Scientist: What is the target?

Colleague: Enhancer of rudimentary homolog. The nanobody's site on it spans a loop, the start of the following helix and a face of the last helix.

Scientist: Here is the target sequence: MSHTILLVQPTKRPEGRTYADYESVNECMEGVCKMYEEHLKRMNPNSPSITYDISQLFDFVDDLADLSCLVYRADTQTYQPYNKDWIKEKIYVLLRRQAQQAGK

And the starting nanobody: QVQLQESGGGLVQPGGSLRLSCAASGSTFRYSEMGWYRQTPGNQRELVATINMFGVTEYADSLKGRFTISRENAENTVYLQMNSLKPEDTAIYYCKYELLLIGREDIRYWGQGTQVTVSS

Here is the predicted structure of the unmutated complex.
Amino acid sequence: MSHTILLVQPTKRPEGRTYADYESVNECMEGVCKMYEEHLKRMNPNSPSITYDISQLFDFVDDLADLSCLVYRADTQTYQPYNKDWIKEKIYVLLRRQAQQAGK
Amino acid sequence: QVQLQESGGGLVQPGGSLRLSCAASGSTFRYSEMGWYRQTPGNQRELVATINMFGVTEYADSLKGRFTISRENAENTVYLQMNSLKPEDTAIYYCKYELLLIGREDIRYWGQGTQVTVSS
């Protein structure tokens, strides 16, 4: 379990910067997916369920002005920064694993 | 819908090389996981190699070092370079396209297959 701080800038406006923290990298990656899912709920409020493909999620992430995270390293007692590309790769690994466990 | 067109199969002597290509239609290729599988009569399709959208590859253990998968996103094409071919490599080779979906089953398409025959 690695405490993870997600840093989000939705638009070019720095006033919109926000953060969230999570108890693990995987929970952080799920948090990014939830961010997109809330976006979809606002765009499609009458849909009974949420379905999307990886291209839609990653286009949404790419449209964020900035996205990064800080991952705690117990061995060095420091936070390691990771960029948007690293986050996209970790999301992919997580979602692929979840799909395999569900028998997709 | 994504359509897949394999090419590059044929007859080759043992020790020879072939390069398979699979061209995909559509705008989602760069997000896909692409793969090569092969099948001999009476057997299930077996994994040869995969490459995900980040360029991360996986190979069947028995083929490591002889076969190389690569992708060219600008051409919507995945390749399989096959070197040091053996008669045991004779099979129909299939291209697979897979797009990860959340909330339902992944989208999967298969090509029609291309025959590779390694024989003297």

Colleague: Numbering is sequential along each chain, with no antibody scheme. All structures and outcomes here are computed predictions that no measurement has verified.

Scientist: Does E33L in the binder's CDR1 compromise binding relative to the start?

Colleague: No, it's a predicted improvement, and becomes the working design. Glutamate hydrogen-bonds to target Y92 and forms a salt bridge with target R96, while leucine only grazes them. Perhaps those bonds don't repay the cost of stripping water from a charge.

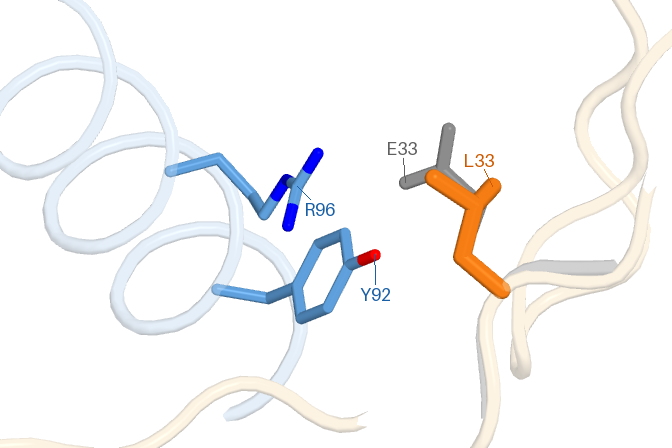
E33L beside target Y92 and R96, with the old side chain gray, the new one orange and target residues blue. These views use one predicted model apiece and draw its polar contacts as dashes; only those that persist from model to model count as bonds in the text.

Scientist: Would you expect R104A in CDR3 to destabilise the complex?

Colleague: No, it likely stabilises it, so it carries forward. The arginine has no consistent contact in the working design. With alanine, the backbone hydrogen-bonds to target K104, and binder G103 to target T51. A smaller side chain may let the loop settle.

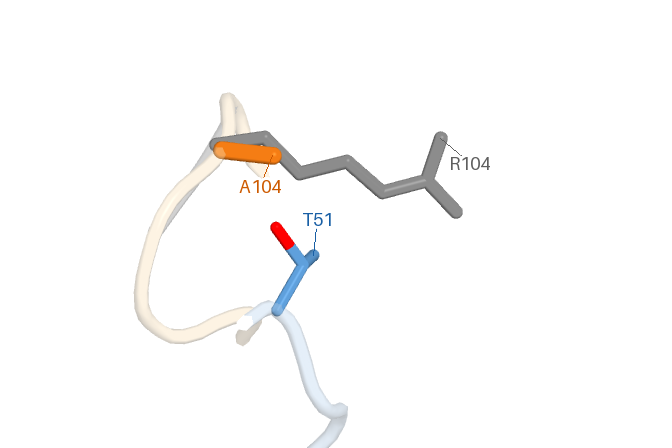
R104A beside target T51.

Scientist: Describe how the V56D mutant binds.

Colleague: About as the working design does, by prediction, so it isn't kept. This CDR2 valine hardly reaches target E89. Aspartate puts a like charge nearby, possibly offset by a salt bridge gained between binder D106 and target K104.

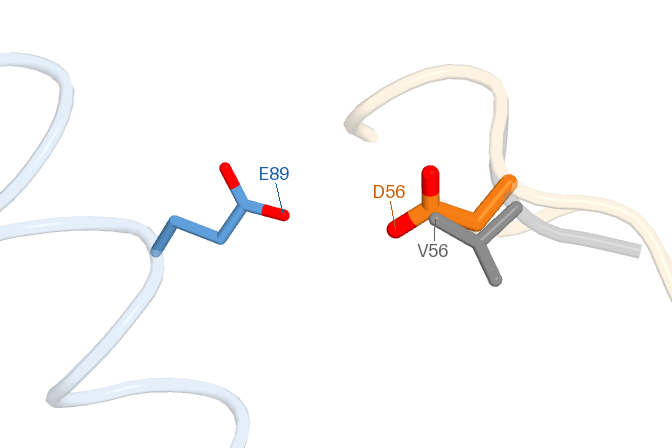
V56D beside target E89.

Scientist: How does L100P+I102W stack up?

Colleague: Far behind in the prediction, with no reliable bound arrangement. Binder L100 and I102 normally pair their backbones with target I54 and Y52, and both rest against target L95. Proline cannot donate a backbone hydrogen bond and tryptophan may be too large, but either could be responsible.

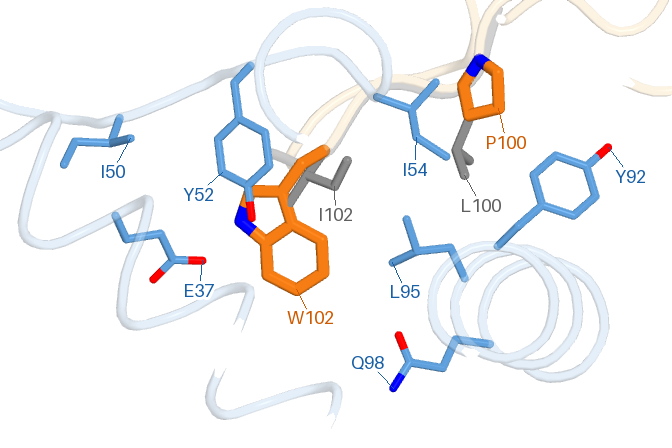
L100P+I102W, with target residues including Y52, I54, Y92 and L95.

Scientist: What does N52L in CDR2 do to affinity?

Colleague: It's predicted to reduce it. Both side chains lie against target Y92, while binder Y31 switches its hydrogen bond from target D59 to D62. That suggests a shifted fit, without clearly explaining the loss.

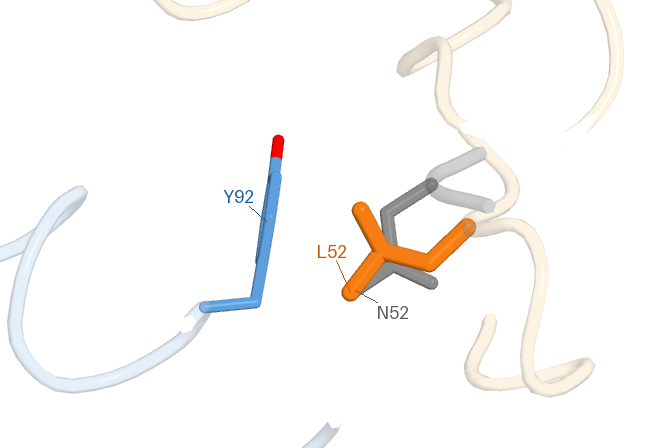
N52L beside target Y92.

Scientist: Does L33P+L99V compromise binding?

Colleague: Yes, severely, in the model. Proline no longer reaches target R96, and the shorter valine keeps target D53 but loses I54. Binder M53 also leaves target F58, and binder L100 leaves target L95. I can't separate the substitutions' effects.

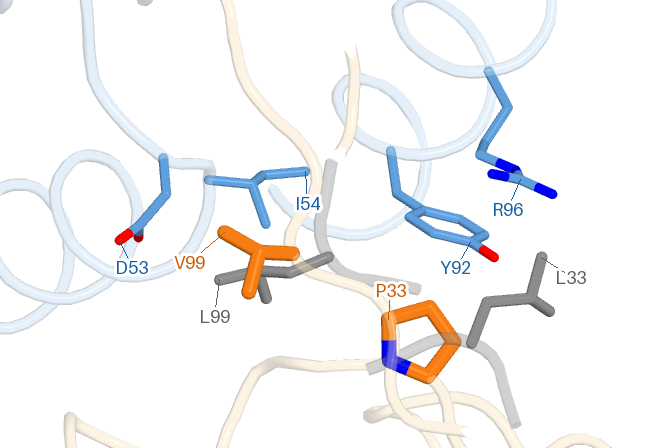
L33P+L99V beside target D53, I54, Y92 and R96.

Scientist: Would you expect L101E to destabilise the complex?

Colleague: No, stability likely stays about the same, and the working design stands. Like leucine, glutamate lies against target D53 and bonds through its backbone to target K104. Added contact with target Y52 may balance repulsion from D53 and the loss of binder G103's hydrogen bond.

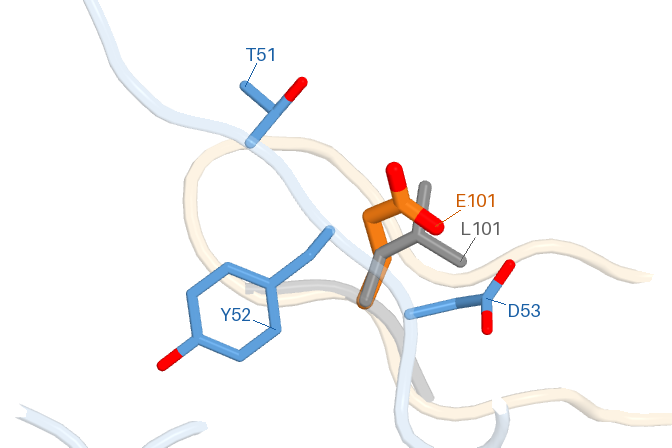
L101E beside target T51, Y52 and D53.

Scientist: Describe how L100Y+I102V binds.

Colleague: Much more weakly, the model predicts, though both backbone pairings survive. Valine keeps isoleucine's partners. Tyrosine leaves target Y92, reaches target A99 and hydrogen-bonds to target L95's backbone, while binder R108 loses target K104. A poorer fit is plausible, but neither substitution is isolated.

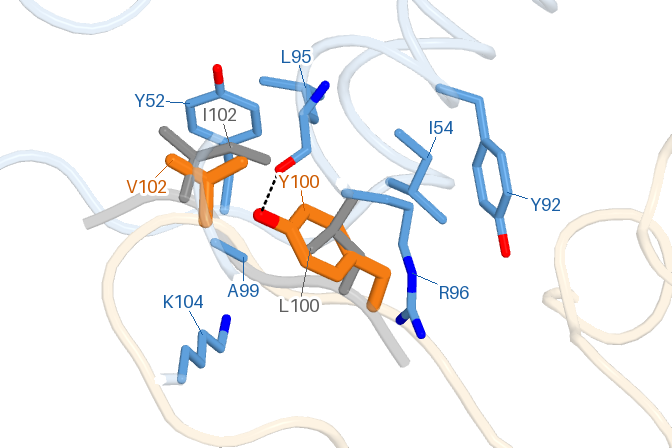
L100Y+I102V, with target residues including Y52, I54, Y92, L95 and A99.

Scientist: How does L101P compare?

Colleague: It's predicted to fall behind. Proline only brushes target Y52 and D53 and loses the backbone bond to target K104. Binder G103 and A104 lose their hydrogen bonds too, so the rigid ring probably distorts CDR3.

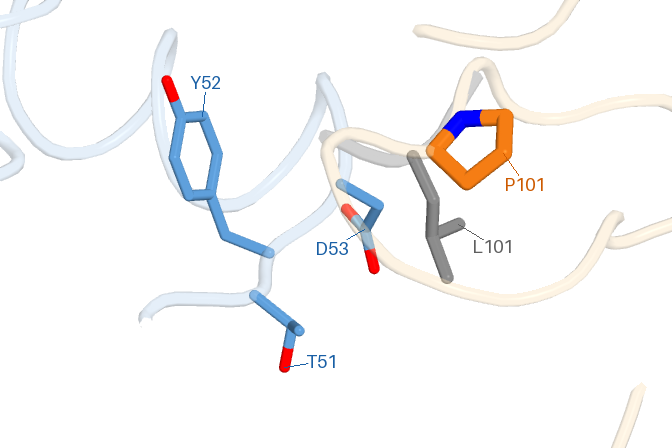
L101P beside target T51, Y52 and D53.

Scientist: What does G103Q do to affinity?

Colleague: It lowers predicted affinity. Glycine's backbone bond to target T51 disappears, and glutamine merely skims target I50, T51 and K104. The loop may need a shape that glycine adopts more easily.

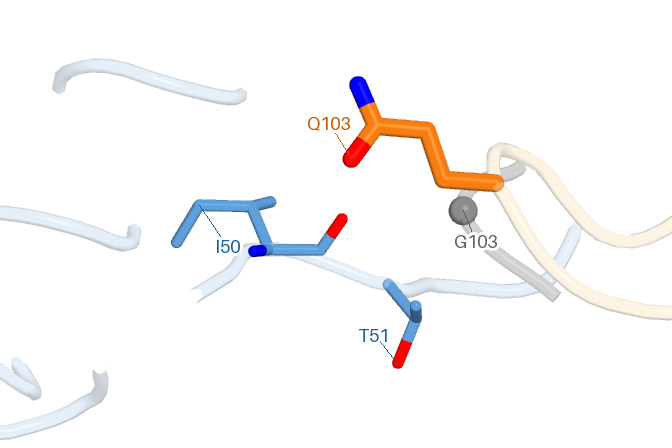
G103Q beside target I50 and T51.

Scientist: Does M53S+L99I compromise binding?

Colleague: Yes, the predicted loss is large. Methionine rests on target F58, whereas small, polar serine finds no lasting partner. Isoleucine keeps target I54 but loses D53. Uncovering F58 could be costly, though either substitution may contribute.

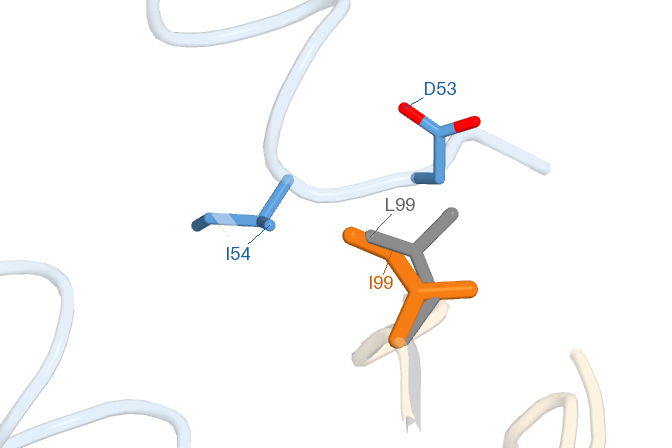
L99I beside target D53 and I54.

Scientist: Would you expect L100I+L101F to destabilise the complex?

Colleague: Yes, it likely does. Isoleucine keeps all of leucine's partners and phenylalanine adds target Y52, although binder G103 loses its bond to target T51. That loss also occurs with the neutral L101E, so the contacts don't explain this result.

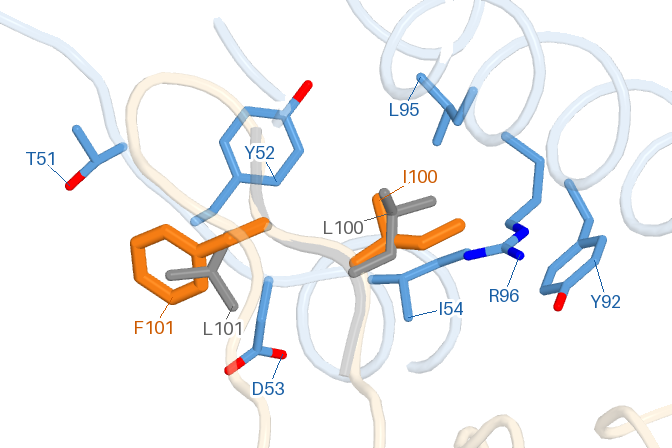
L100I+L101F, with target residues including Y52, D53, I54 and L95.

Scientist: Describe how N52Y binds.

Colleague: Far more weakly, by prediction. The binder's new tyrosine extends beyond target Y92 to R96, while binder F54 loses that Y92 contact and binder L100 loses R96. The large ring seems to displace useful neighbours.

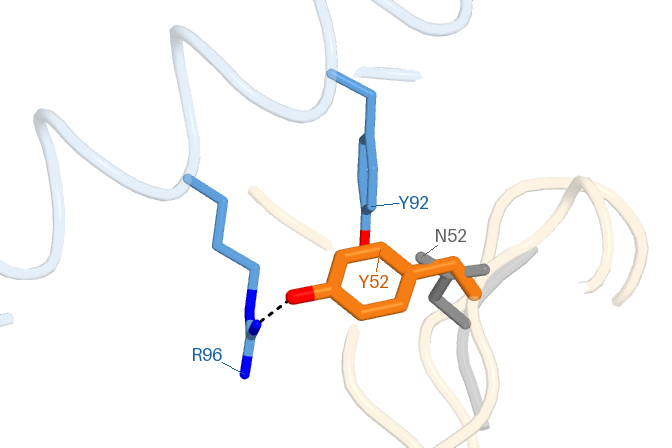
N52Y beside target Y92 and R96.

Scientist: How does Y31S in CDR1 stack up?

Colleague: Behind, in the model. Tyrosine covers target S55 and F58 and hydrogen-bonds to target D59, whereas serine retains only S55. Binder L99 also loses target I54, and binder L100 loses target Y92, suggesting wider loosening.

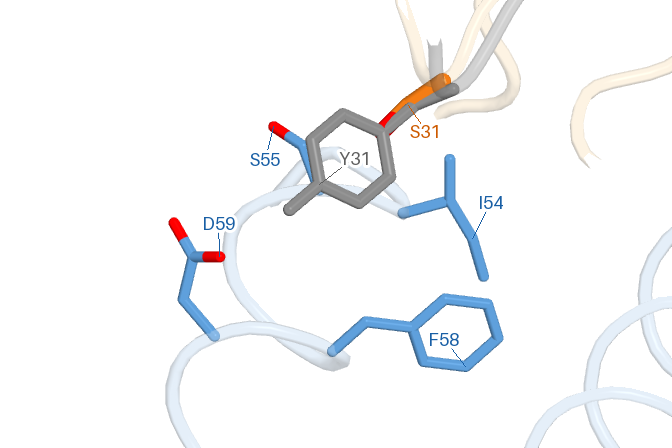
Y31S beside target I54, S55, F58 and D59.

Scientist: What does L33W do to affinity?

Colleague: It's predicted to cut it sharply. Tryptophan presses on target R96, which leucine only grazes, and R96 loses both its contact with binder L100 and its salt bridge with binder D106. Again, bulk seems to crowd out other partners.

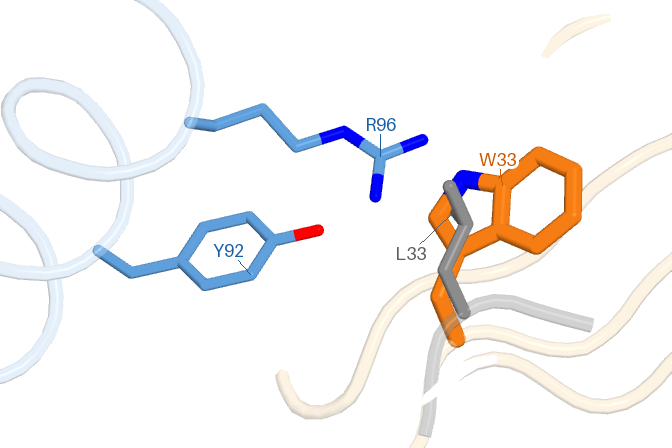
L33W beside target Y92 and R96.

Scientist: Does Y31S+L101R compromise binding?

Colleague: No, it's a predicted improvement, and both substitutions enter the working design. Serine again keeps only target S55. Arginine retains leucine's contacts with target D53 and K104, and binder D106 gains a salt bridge to that lysine. Since Y31S alone is unfavorable, L101R appears responsible, at least in this pairing. Its positive charge may suit D53, but no salt bridge appears there and glutamate is tolerated, so charge is only a partial explanation.

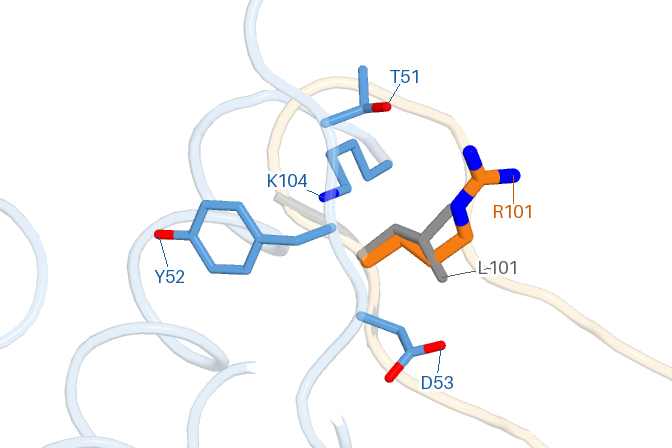
L101R beside target T51, Y52, D53 and K104.

Scientist: Would you expect F54P+R101K to destabilise the complex?

Colleague: Yes, it's likely destabilised. Binder F54 spans target F58, K88, E89 and Y92, while proline reaches only E89 and Y92. Lysine preserves arginine's contacts, so I suspect the missing aromatic ring, without being able to isolate it.

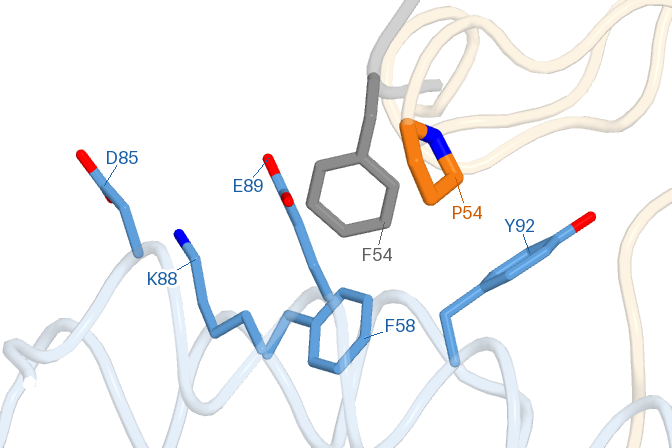
F54P, with target residues including F58, K88, E89 and Y92.

Scientist: Describe how N52L binds when made in this working design.

Colleague: Much more weakly, by prediction, a larger drop than before. Leucine keeps target Y92 and adds E89, but binder F54 loses target F58. With the binder's Y31 ring already gone from F58, that may matter more.

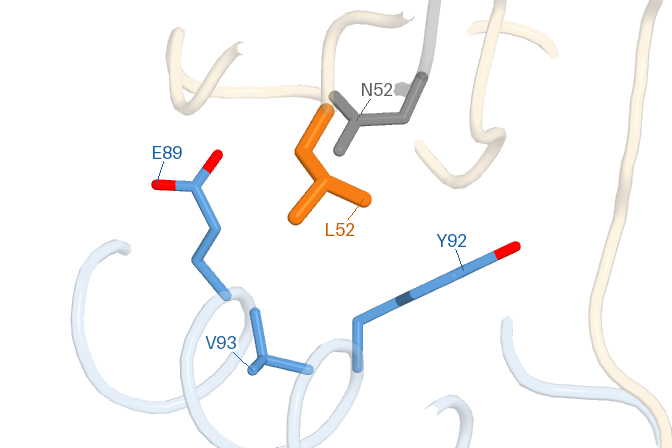
N52L beside target E89, Y92 and V93.

Scientist: Which design is best overall?

Colleague: Y31S+E33L+L101R+R104A, predicted to bind far better than the start, with a confidently modelled interface.

Its sequence is: QVQLQESGGGLVQPGGSLRLSCAASGSTFRSSLMGWYRQTPGNQRELVATINMFGVTEYADSLKGRFTISRENAENTVYLQMNSLKPEDTAIYYCKYELLRIGAEDIRYWGQGTQVTVSS

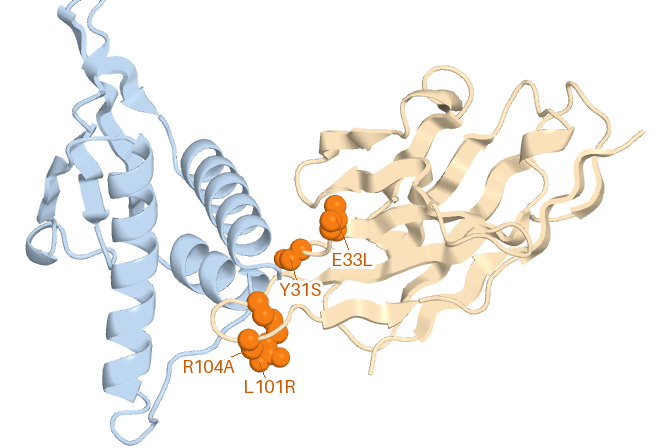
The final complex, with the target pale blue, the binder pale orange and side chains that differ from the start as orange spheres.

Scientist: So what does this target want from a binder?

Colleague: The predictions favor a CDR3 that pairs its backbone with target Y52 and I54, with aliphatic binder L100 and I102 against target L95, and binder L99 over target D53 and I54. In CDR2, they favor hydrophobic M53 and aromatic F54 covering target F58. Much of this evidence comes from paired substitutions, so individual preferences are less certain.

Around that core, they favor leucine at binder position 33, asparagine at 52, arginine at 101, glycine at 103 and alanine at 104, with binder D106 and R108 engaging target K104. Serine at binder position 31 is supported only alongside R101.

They argue against proline in the contacting loops, large rings at binder positions 33 and 52, and leucine at 52. An added contact with target E89 or R96 seems to be a poor trade when it displaces a neighbour.